# Fitting an antibody to the charged face of a cation antiporter

A surface crowded with charges is a hard thing to grip. Water already satisfies its acids and bases, so a binder has to replace the hydrogen bonds it displaces while making use of whatever nonpolar surface lies between them. That is the problem posed by this site on a cation antiporter from Methanococcales, and the binder facing it is an antibody Fv.

The target sequence: MRLLATIGYLAVLIKAITESWVDVVRRSINGKIEPQIIEMESIIENPTGLILLSWSITATPGTLVIDLLPEERKLKVAVISPRSREDIVPFEPYIKKMFD

The starting Fv: VH: EVQLVESGAEVKKPGSSVKVSCKASGYIFLSYSIHWVRQAPGQGLEWMGGINPAYETTYYAQKFQGRVTITADESTSTAYMELSSLRSEDTAVYYCARREYYFGHSLGVWGQGTTVTVSS VL: QSALTQPASVSGSLGQSVTISCTGTSSDVGRYYYVSWYQQHPGKAPNLMIYEDNRASGVSNRFSGSKSGNTASLTISGLQAEDEADYYCSSYGDDNTFVFGGGTKLTVL

Computed backbone of the complex, before any changes:
Amino acid sequence: MRLLATIGYLAVLIKAITESWVDVVRRSINGKIEPQIIEMESIIENPTGLILLSWSITATPGTLVIDLLPEERKLKVAVISPRSREDIVPFEPYIKKMFD
Amino acid sequence: EVQLVESGAEVKKPGSSVKVSCKASGYIFLSYSIHWVRQAPGQGLEWMGGINPAYETTYYAQKFQGRVTITADESTSTAYMELSSLRSEDTAVYYCARREYYFGHSLGVWGQGTTVTVSS
Amino acid sequence: QSALTQPASVSGSLGQSVTISCTGTSSDVGRYYYVSWYQQHPGKAPNLMIYEDNRASGVSNRFSGSKSGNTASLTISGLQAEDEADYYCSSYGDDNTFVFGGGTKLTVL
Repeated sequence: MRLLATIGYLAVLIKAITESWVDVVRRSINGKIEPQIIEMESIIENPTGLILLSWSITATPGTLVIDLLPEERKLKVAVISPRSREDIVPFEPYIKKMFD
Repeated sequence: EVQLVESGAEVKKPGSSVKVSCKASGYIFLSYSIHWVRQAPGQGLEWMGGINPAYETTYYAQKFQGRVTITADESTSTAYMELSSLRSEDTAVYYCARREYYFGHSLGVWGQGTTVTVSS
Repeated sequence: QSALTQPASVSGSLGQSVTISCTGTSSDVGRYYYVSWYQQHPGKAPNLMIYEDNRASGVSNRFSGSKSGNTASLTISGLQAEDEADYYCSSYGDDNTFVFGGGTKLTVL
């Protein structure tokens, strides 16, 4: 299960990065930008998993983790435009399977 | 090819419940949420709720809170919508739909629709 | 009003342009750039046409979307008979809920 979860994580991460690049390029051209800071709570309990989650969000164009509170499993995420939680952390369930 | 295939038409009596299935194929089931939208005859689209199967979280329209239960089964890549305490005004076509774009707020892939008729 | 408001019907002649409006609140349309438009022919499932200002895959460039303040607009240029259908706008909230407009019947004269 951990190997399959890792493969799933990588596949979802590559897809998220690719789609986010396309979205950021479109917004750079059309100027449709509405920056926000979103607070969210992660389902991941393991601190190493939370670090990987934070890196994954930041590696995705248009989203950036600006604060991580591991004790509360909380993150503050800066987004280039309004995004649902599903769009910010599509890889989170796979990270949870890898570490928890 | 990404597909959503819904279960067959149902005829139900008032007071009963109906459970419509939506089998997904051609994509990673856990990576996308599935939403349910109904349309009464001659009426517009009405969002009922959705599920993110990865978080096992559900979202319900306030109108349907308490009557609708949405579930998902990862092993069969199937989402379910159960509507209880059926009334004649629940006669409608029930669609399942998937968000098409990773960062989009849109429903890009739709099932064929399931007609549910509630009559006595 | 928290619902998305669309005109019940619009009409236009072949070859002309028509615009369908979708008005909401700042928390529906004005705050979020993701207003989507769907086309539905009788007896068929809805089909995604526009998400924000982008055309869905395979959608003619005759369809365009725009937004100003709390109003989103779908513009169809070069009207064809096949464009006669029902059109719905939607928005997506930060609570992961969708809201649909009441729908607009487009008649091509």

Every structure and binding effect described here is predicted by computation, not measured. Each candidate is built on and compared with the reference, meaning the best design so far. Antibody residues carry a VH or VL prefix, and all others belong to the target. Numbering runs sequentially along each chain and follows no antibody scheme.

## Around the VH and VL loops

What does VH Ile28Val do in CDR-H1, where the isoleucine only grazes Tyr94? The predicted effect is neutral. Valine settles against Tyr94, but trading one branched hydrocarbon for a shorter one seems to matter little here.

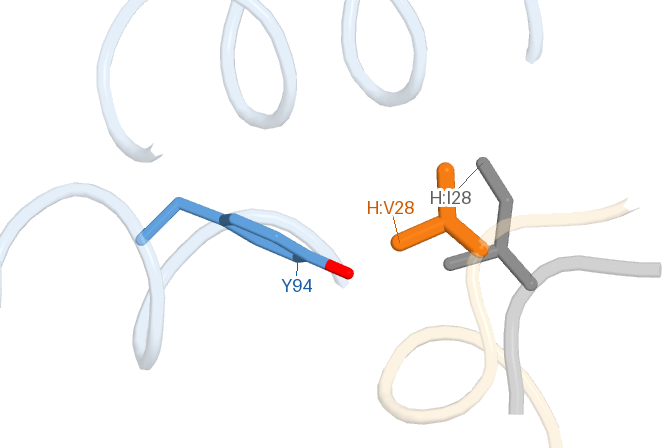
VH Ile28Val beside Tyr94, with the old side chain in gray, the new one in orange and the target in blue. These views use one predicted model apiece and draw its polar contacts as dashes; the description keeps to bonds found in a majority of the models.

What about VH Tyr102His together with VL Arg31Thr? The CDR-H3 tyrosine lies against Ala16, Glu19 and Asp87 and hydrogen-bonds to the Asp87 backbone, while the CDR-L1 arginine just brushes Glu34. The pair is expected to hurt. No reliable model of the complex emerges, and this candidate alone cannot show which edit is responsible.

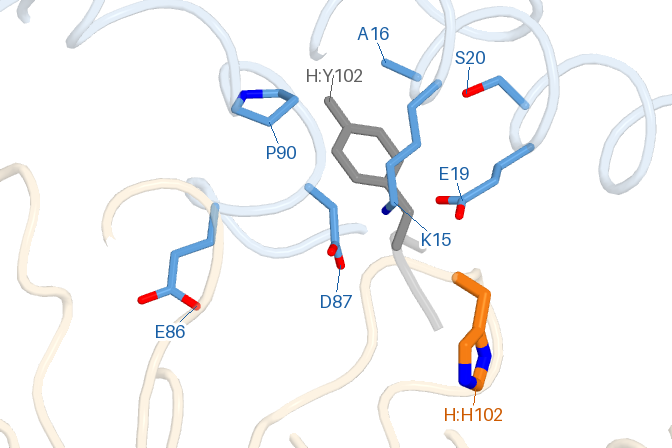
VH Tyr102His among target residues including Ala16, Glu19 and Asp87.

How does VL Glu52Asp fare, shortening a CDR-L2 acid that forms a salt bridge with Arg27? It is predicted to be tolerated, without gain. The aspartate pairs with Lys32 instead, so one ion pair probably compensates for the other.

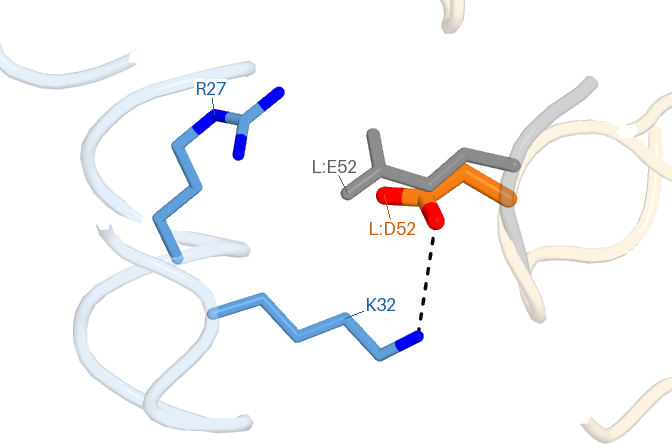
VL Glu52Asp with Arg27 and Lys32.

Does VH Tyr59Asn matter, given that this CDR-H2 ring hardly reaches Glu86? The modelled interface holds level. Asparagine finds no lasting partner, and shifts elsewhere may cancel out: VH Tyr102, for example, gains a hydrogen bond to Ser20 but stops resting on Glu19.

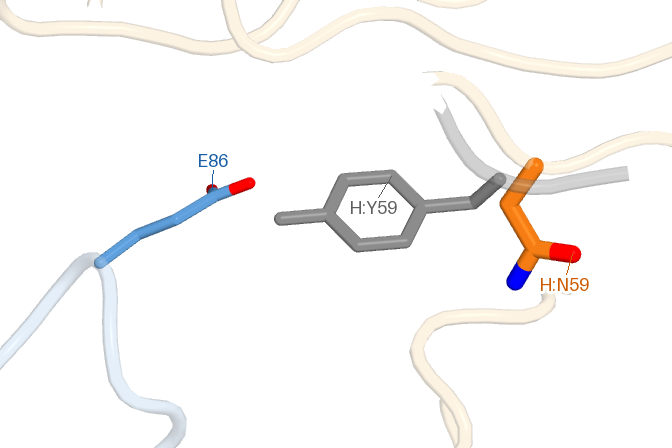
VH Tyr59Asn near Glu86.

What happens when VH Ser31Asn is combined with VL Glu52Met? The serine skims Val12 and Tyr94, and the glutamate pairs with Arg27. The predicted effect is strongly negative, and the Fv cannot be placed with confidence. Uncharged methionine cannot form a salt bridge as glutamate and aspartate do, which is a plausible cause, but the asparagine may share the blame.

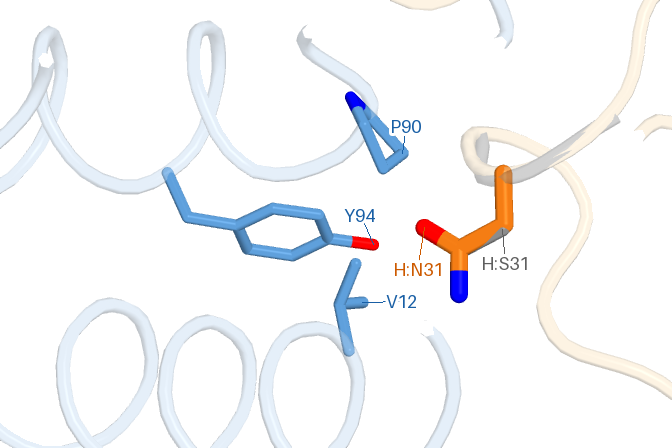
VH Ser31Asn, overlaid on the reference pose, with Val12, Pro90 and Tyr94.

And VH Tyr102His by itself, replacing the ring that covers Ala16, Glu19 and Asp87? Predicted binding is essentially unchanged. Histidine keeps the hydrogen bond to the Asp87 backbone and adds one to Ser20, perhaps offsetting its smaller surface. The earlier pair's setback therefore points to VL Arg31Thr, or to the two edits in combination.

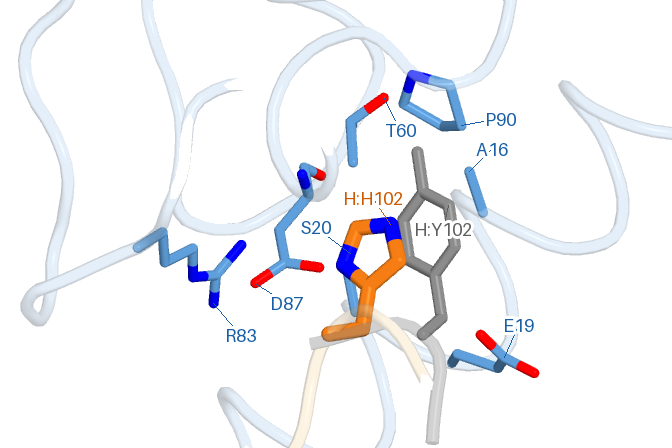
VH Tyr102His with nearby target residues including Ala16, Glu19, Ser20 and Asp87.

## The stretch from Pro82 to Asp87 and the neighbouring helix

What comes of VH Arg99Trp? This CDR-H3 arginine forms salt bridges with Glu86 and Asp87 and a hydrogen bond with Ser84. The edit is predicted to be severely damaging and leaves no trustworthy pose to inspect. A broad, rigid indole may be unable to aim its hydrogen-bond donor at the acids that arginine reaches.

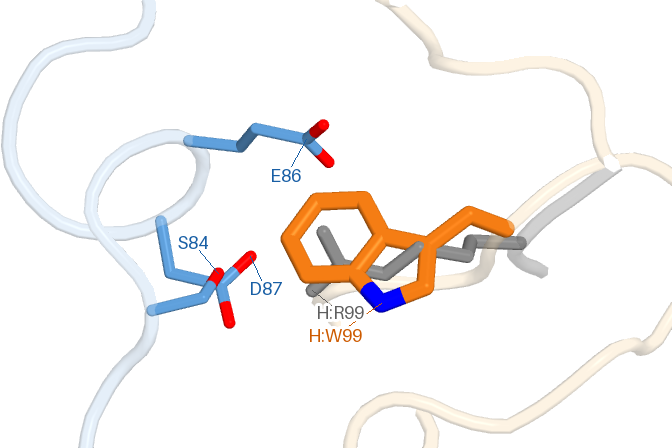
VH Arg99Trp, overlaid on the reference pose, with Ser84, Glu86 and Asp87.

Does ring size count in VL Tyr51Trp, at a framework position in faint contact with Arg26? The edit is expected neither to help nor to hurt. Tryptophan meets Arg26 just as lightly, so its extra surface apparently goes unused. The starting design remains the reference.

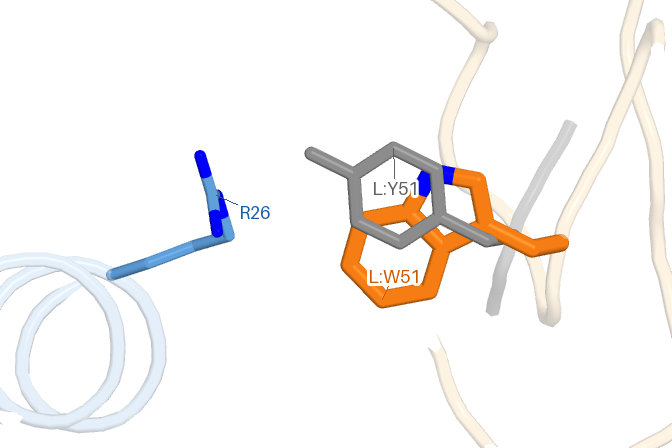
VL Tyr51Trp next to Arg26.

What does VL Asp94Ile do in CDR-L3, where the aspartate has no stable contact with the target? The modelled interface improves greatly, and this candidate becomes the reference. Isoleucine nestles against Pro82 and Arg83. A proline ring and the stem of an arginine both offer hydrocarbon surface, which a nonpolar side chain can probably cover more cheaply than a well-hydrated carboxylate. Contacts shift across VH as well: VH Thr57 gains a hydrogen bond to Glu86, while VH Tyr32 loses its hydrogen bond to Lys15.

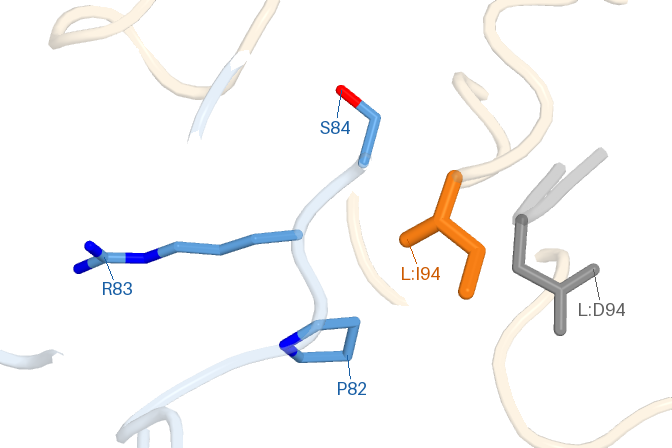
VL Asp94Ile with Pro82, Arg83 and Ser84.

## The helix from Ala11 to Arg27 and nearby Asp87

How does the site respond to VH Ser31Met, now that the serine rests against Lys15? The predicted effect is positive, and the edit joins VL Ile94 in the reference. Methionine keeps the Lys15 contact and extends to Ala11 and Val12. Its long, flexible side chain likely buries a nonpolar patch of helix that serine is too short to cover.

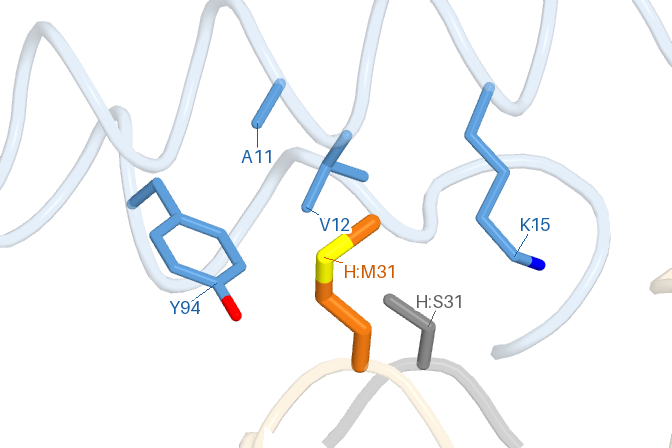
VH Ser31Met with Ala11, Val12, Lys15 and Tyr94.

What if VH Phe103Glu puts an acid in place of the CDR-H3 ring that now touches Glu19, Ser20, Asp23 and Arg83? The modelled interface deteriorates. Glutamate holds on to nothing, plausibly because Glu19 and Asp23 repel another negative charge.

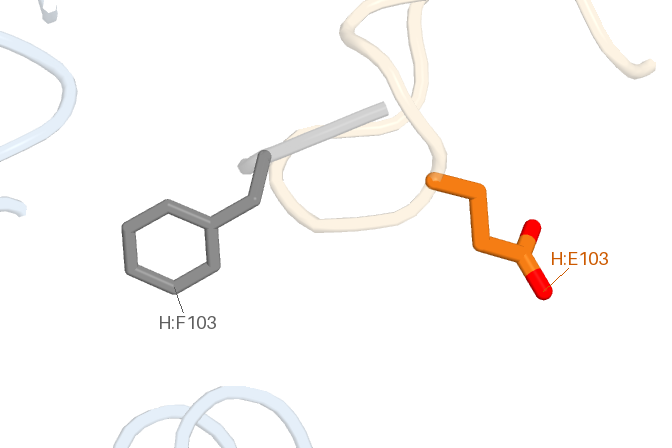
VH Phe103Glu, with the earlier binder overlaid on the new pose and no target residue close enough to draw.

What is the effect of VL Tyr51Phe, which strips the hydroxyl from the ring that grazes Arg26? It is predicted to be tolerated but brings no advantage. Phenylalanine sits more fully against Arg26, while VH Tyr102 lets go of Lys15 and Pro90, so gains and losses may balance.

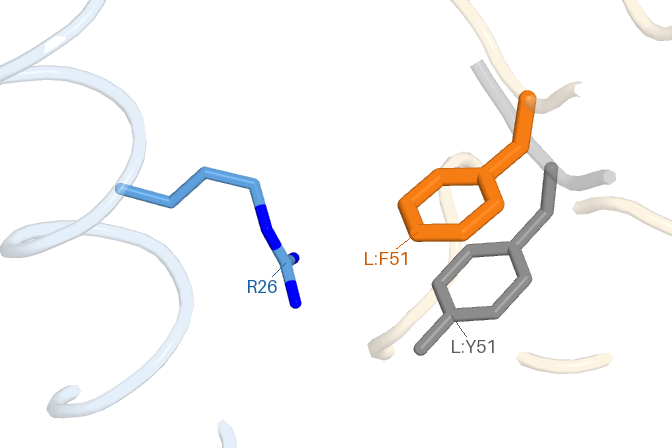
VL Tyr51Phe next to Arg26.

Can VH Arg99His stand in for the arginine, which in this reference forms a salt bridge with Asp87? The swap is expected to hurt badly. The pose is too uncertain to read, but histidine is shorter and mostly uncharged, so it may simply fall short of the carboxylate.

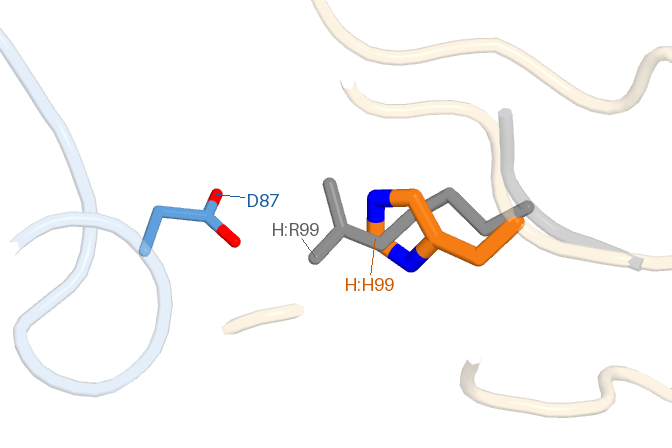
VH Arg99His, overlaid on the reference pose, with Asp87.

How about VH Phe103Leu, an aliphatic replacement for the ring against Glu19, Ser20, Asp23 and Arg83? The prediction barely moves. Leucine makes no persistent contact, but VH Tyr101 engages Arg83 and Asp87. Since the ring's contacts appear dispensable, the glutamate's penalty more likely reflects its charge than lost packing.

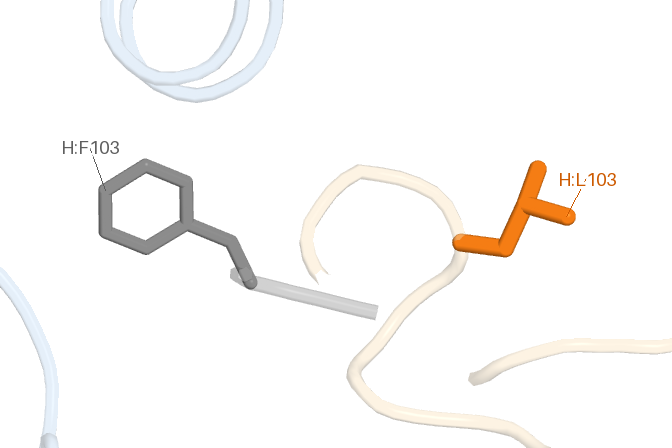
VH Phe103Leu, with the earlier binder overlaid on the new pose and no target residue in drawing range.

What do VH Arg99Tyr and VH Phe103Tyr do together, replacing both the salt-bridge partner of Asp87 and that same ring by Glu19 and Asp23? The combination is predicted to be advantageous, and both edits enter the reference. VH Tyr99 lies against Asp87 and hydrogen-bonds to it. VH Tyr103 has no steady partner, while VH Tyr101 gains hydrogen bonds to Ser20 and Arg83. Neither edit is tested alone, so the credit cannot be divided. Still, VH position 99 evidently can do without a positive charge, perhaps provided that a donor reaches Asp87.

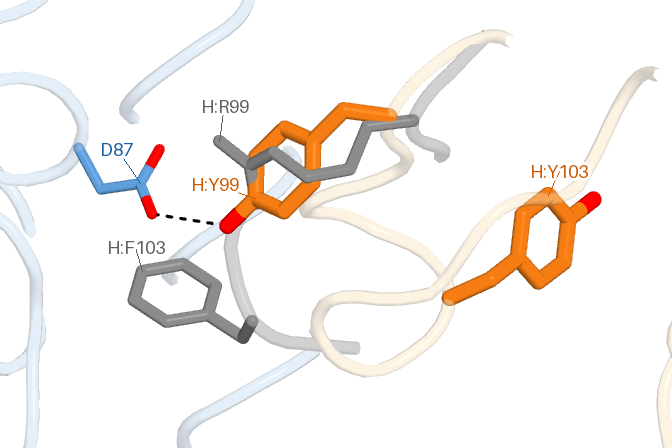
VH Arg99Tyr and VH Phe103Tyr with Asp87, the earlier binder overlaid on the new pose.

## Around Lys15 and Glu86

What follows from VH Tyr32Ser, where the CDR-H1 ring leans on Lys15? The modelled interface deteriorates sharply. Serine loses touch with the target, and neighbouring VH Met31 comes away from Ala11. The ring probably both covers the lysine's hydrocarbon stem and helps hold its own loop in position.

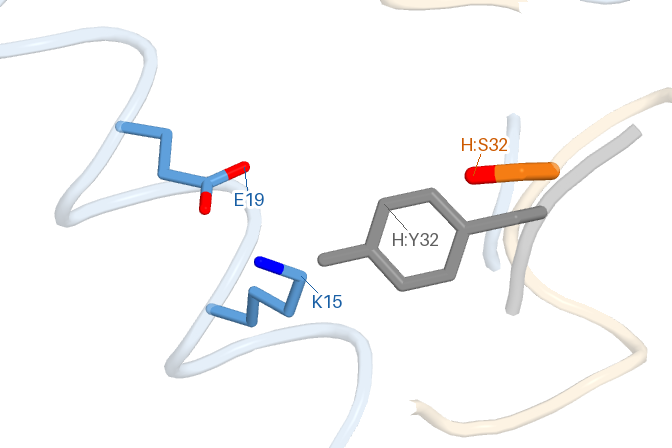
VH Tyr32Ser with Lys15 and Glu19.

Does charge make a difference in VH Thr57Lys, where threonine hydrogen-bonds to Glu86? The predicted effect is negligible, and the reference keeps its threonine. Lysine lies along Glu86 and forms a salt bridge with it, and VL Asn96 gains a hydrogen bond to the same acid, but VH Asn52 and VH Tyr59 lose theirs. Glu86 seems merely to exchange partners.

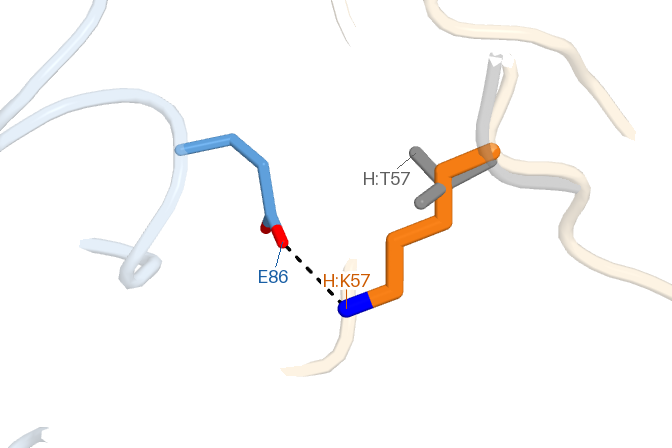
VH Thr57Lys beside Glu86.

What happens with VH Tyr59Phe plus VH Tyr99Phe? These tyrosines touch and hydrogen-bond to Glu86 and Asp87, respectively. The pair is predicted to be highly damaging. VH Phe59 scarcely reaches Glu86, VH Phe99 has no stable contact, and VH Thr57 also loses its bond to Glu86. Only hydroxyls have been removed, which suggests that hydrogen bonding to this acidic patch matters, although the share of each tyrosine is unresolved.

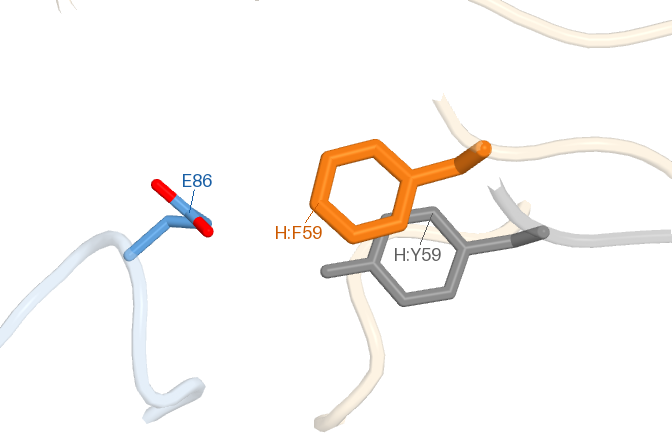
VH Tyr59Phe beside Glu86.

## The interface as a whole

The best design in the series carries VH Ser31Met, VH Arg99Tyr, VH Phe103Tyr and VL Asp94Ile. It is predicted to bind far better than the starting Fv, and its interface is modelled with confidence.

Its sequence: VH: EVQLVESGAEVKKPGSSVKVSCKASGYIFLMYSIHWVRQAPGQGLEWMGGINPAYETTYYAQKFQGRVTITADESTSTAYMELSSLRSEDTAVYYCARYEYYYGHSLGVWGQGTTVTVSS VL: QSALTQPASVSGSLGQSVTISCTGTSSDVGRYYYVSWYQQHPGKAPNLMIYEDNRASGVSNRFSGSKSGNTASLTISGLQAEDEADYYCSSYGIDNTFVFGGGTKLTVL

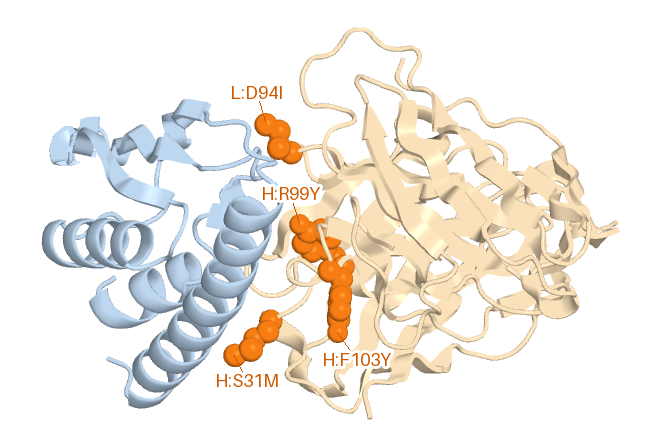
The whole complex, with the target in pale blue, the Fv in pale orange and the side chains that differ from the start as orange spheres.

For all the charge on this target, the predictions favor nonpolar side chains where it exposes hydrocarbon: VL Ile94 on Pro82 and Arg83, VH Met31 on Ala11, Val12 and Lys15, and the ring of VH Tyr32 on Lys15.

At Glu86 and Asp87 they favor well-placed hydrogen-bond donors. VH Asn52, VH Thr57 and VH Tyr59 surround Glu86, and VH Tyr99 meets Asp87. On either side, VH Tyr55 bonds to Arg85 and Glu92, and VH Tyr101 to Ser20 and Arg83, though neither is varied here. Either acid serves at VL position 52, near Arg27 and Lys32, and there is room for conservative change at VH positions 28 and 102 and VL position 51.

The predictions argue against tryptophan or histidine at VH position 99, an acid at VH position 103, shrinking VH Tyr32 to serine, and removing the hydroxyls of VH Tyr59 and VH Tyr99 together.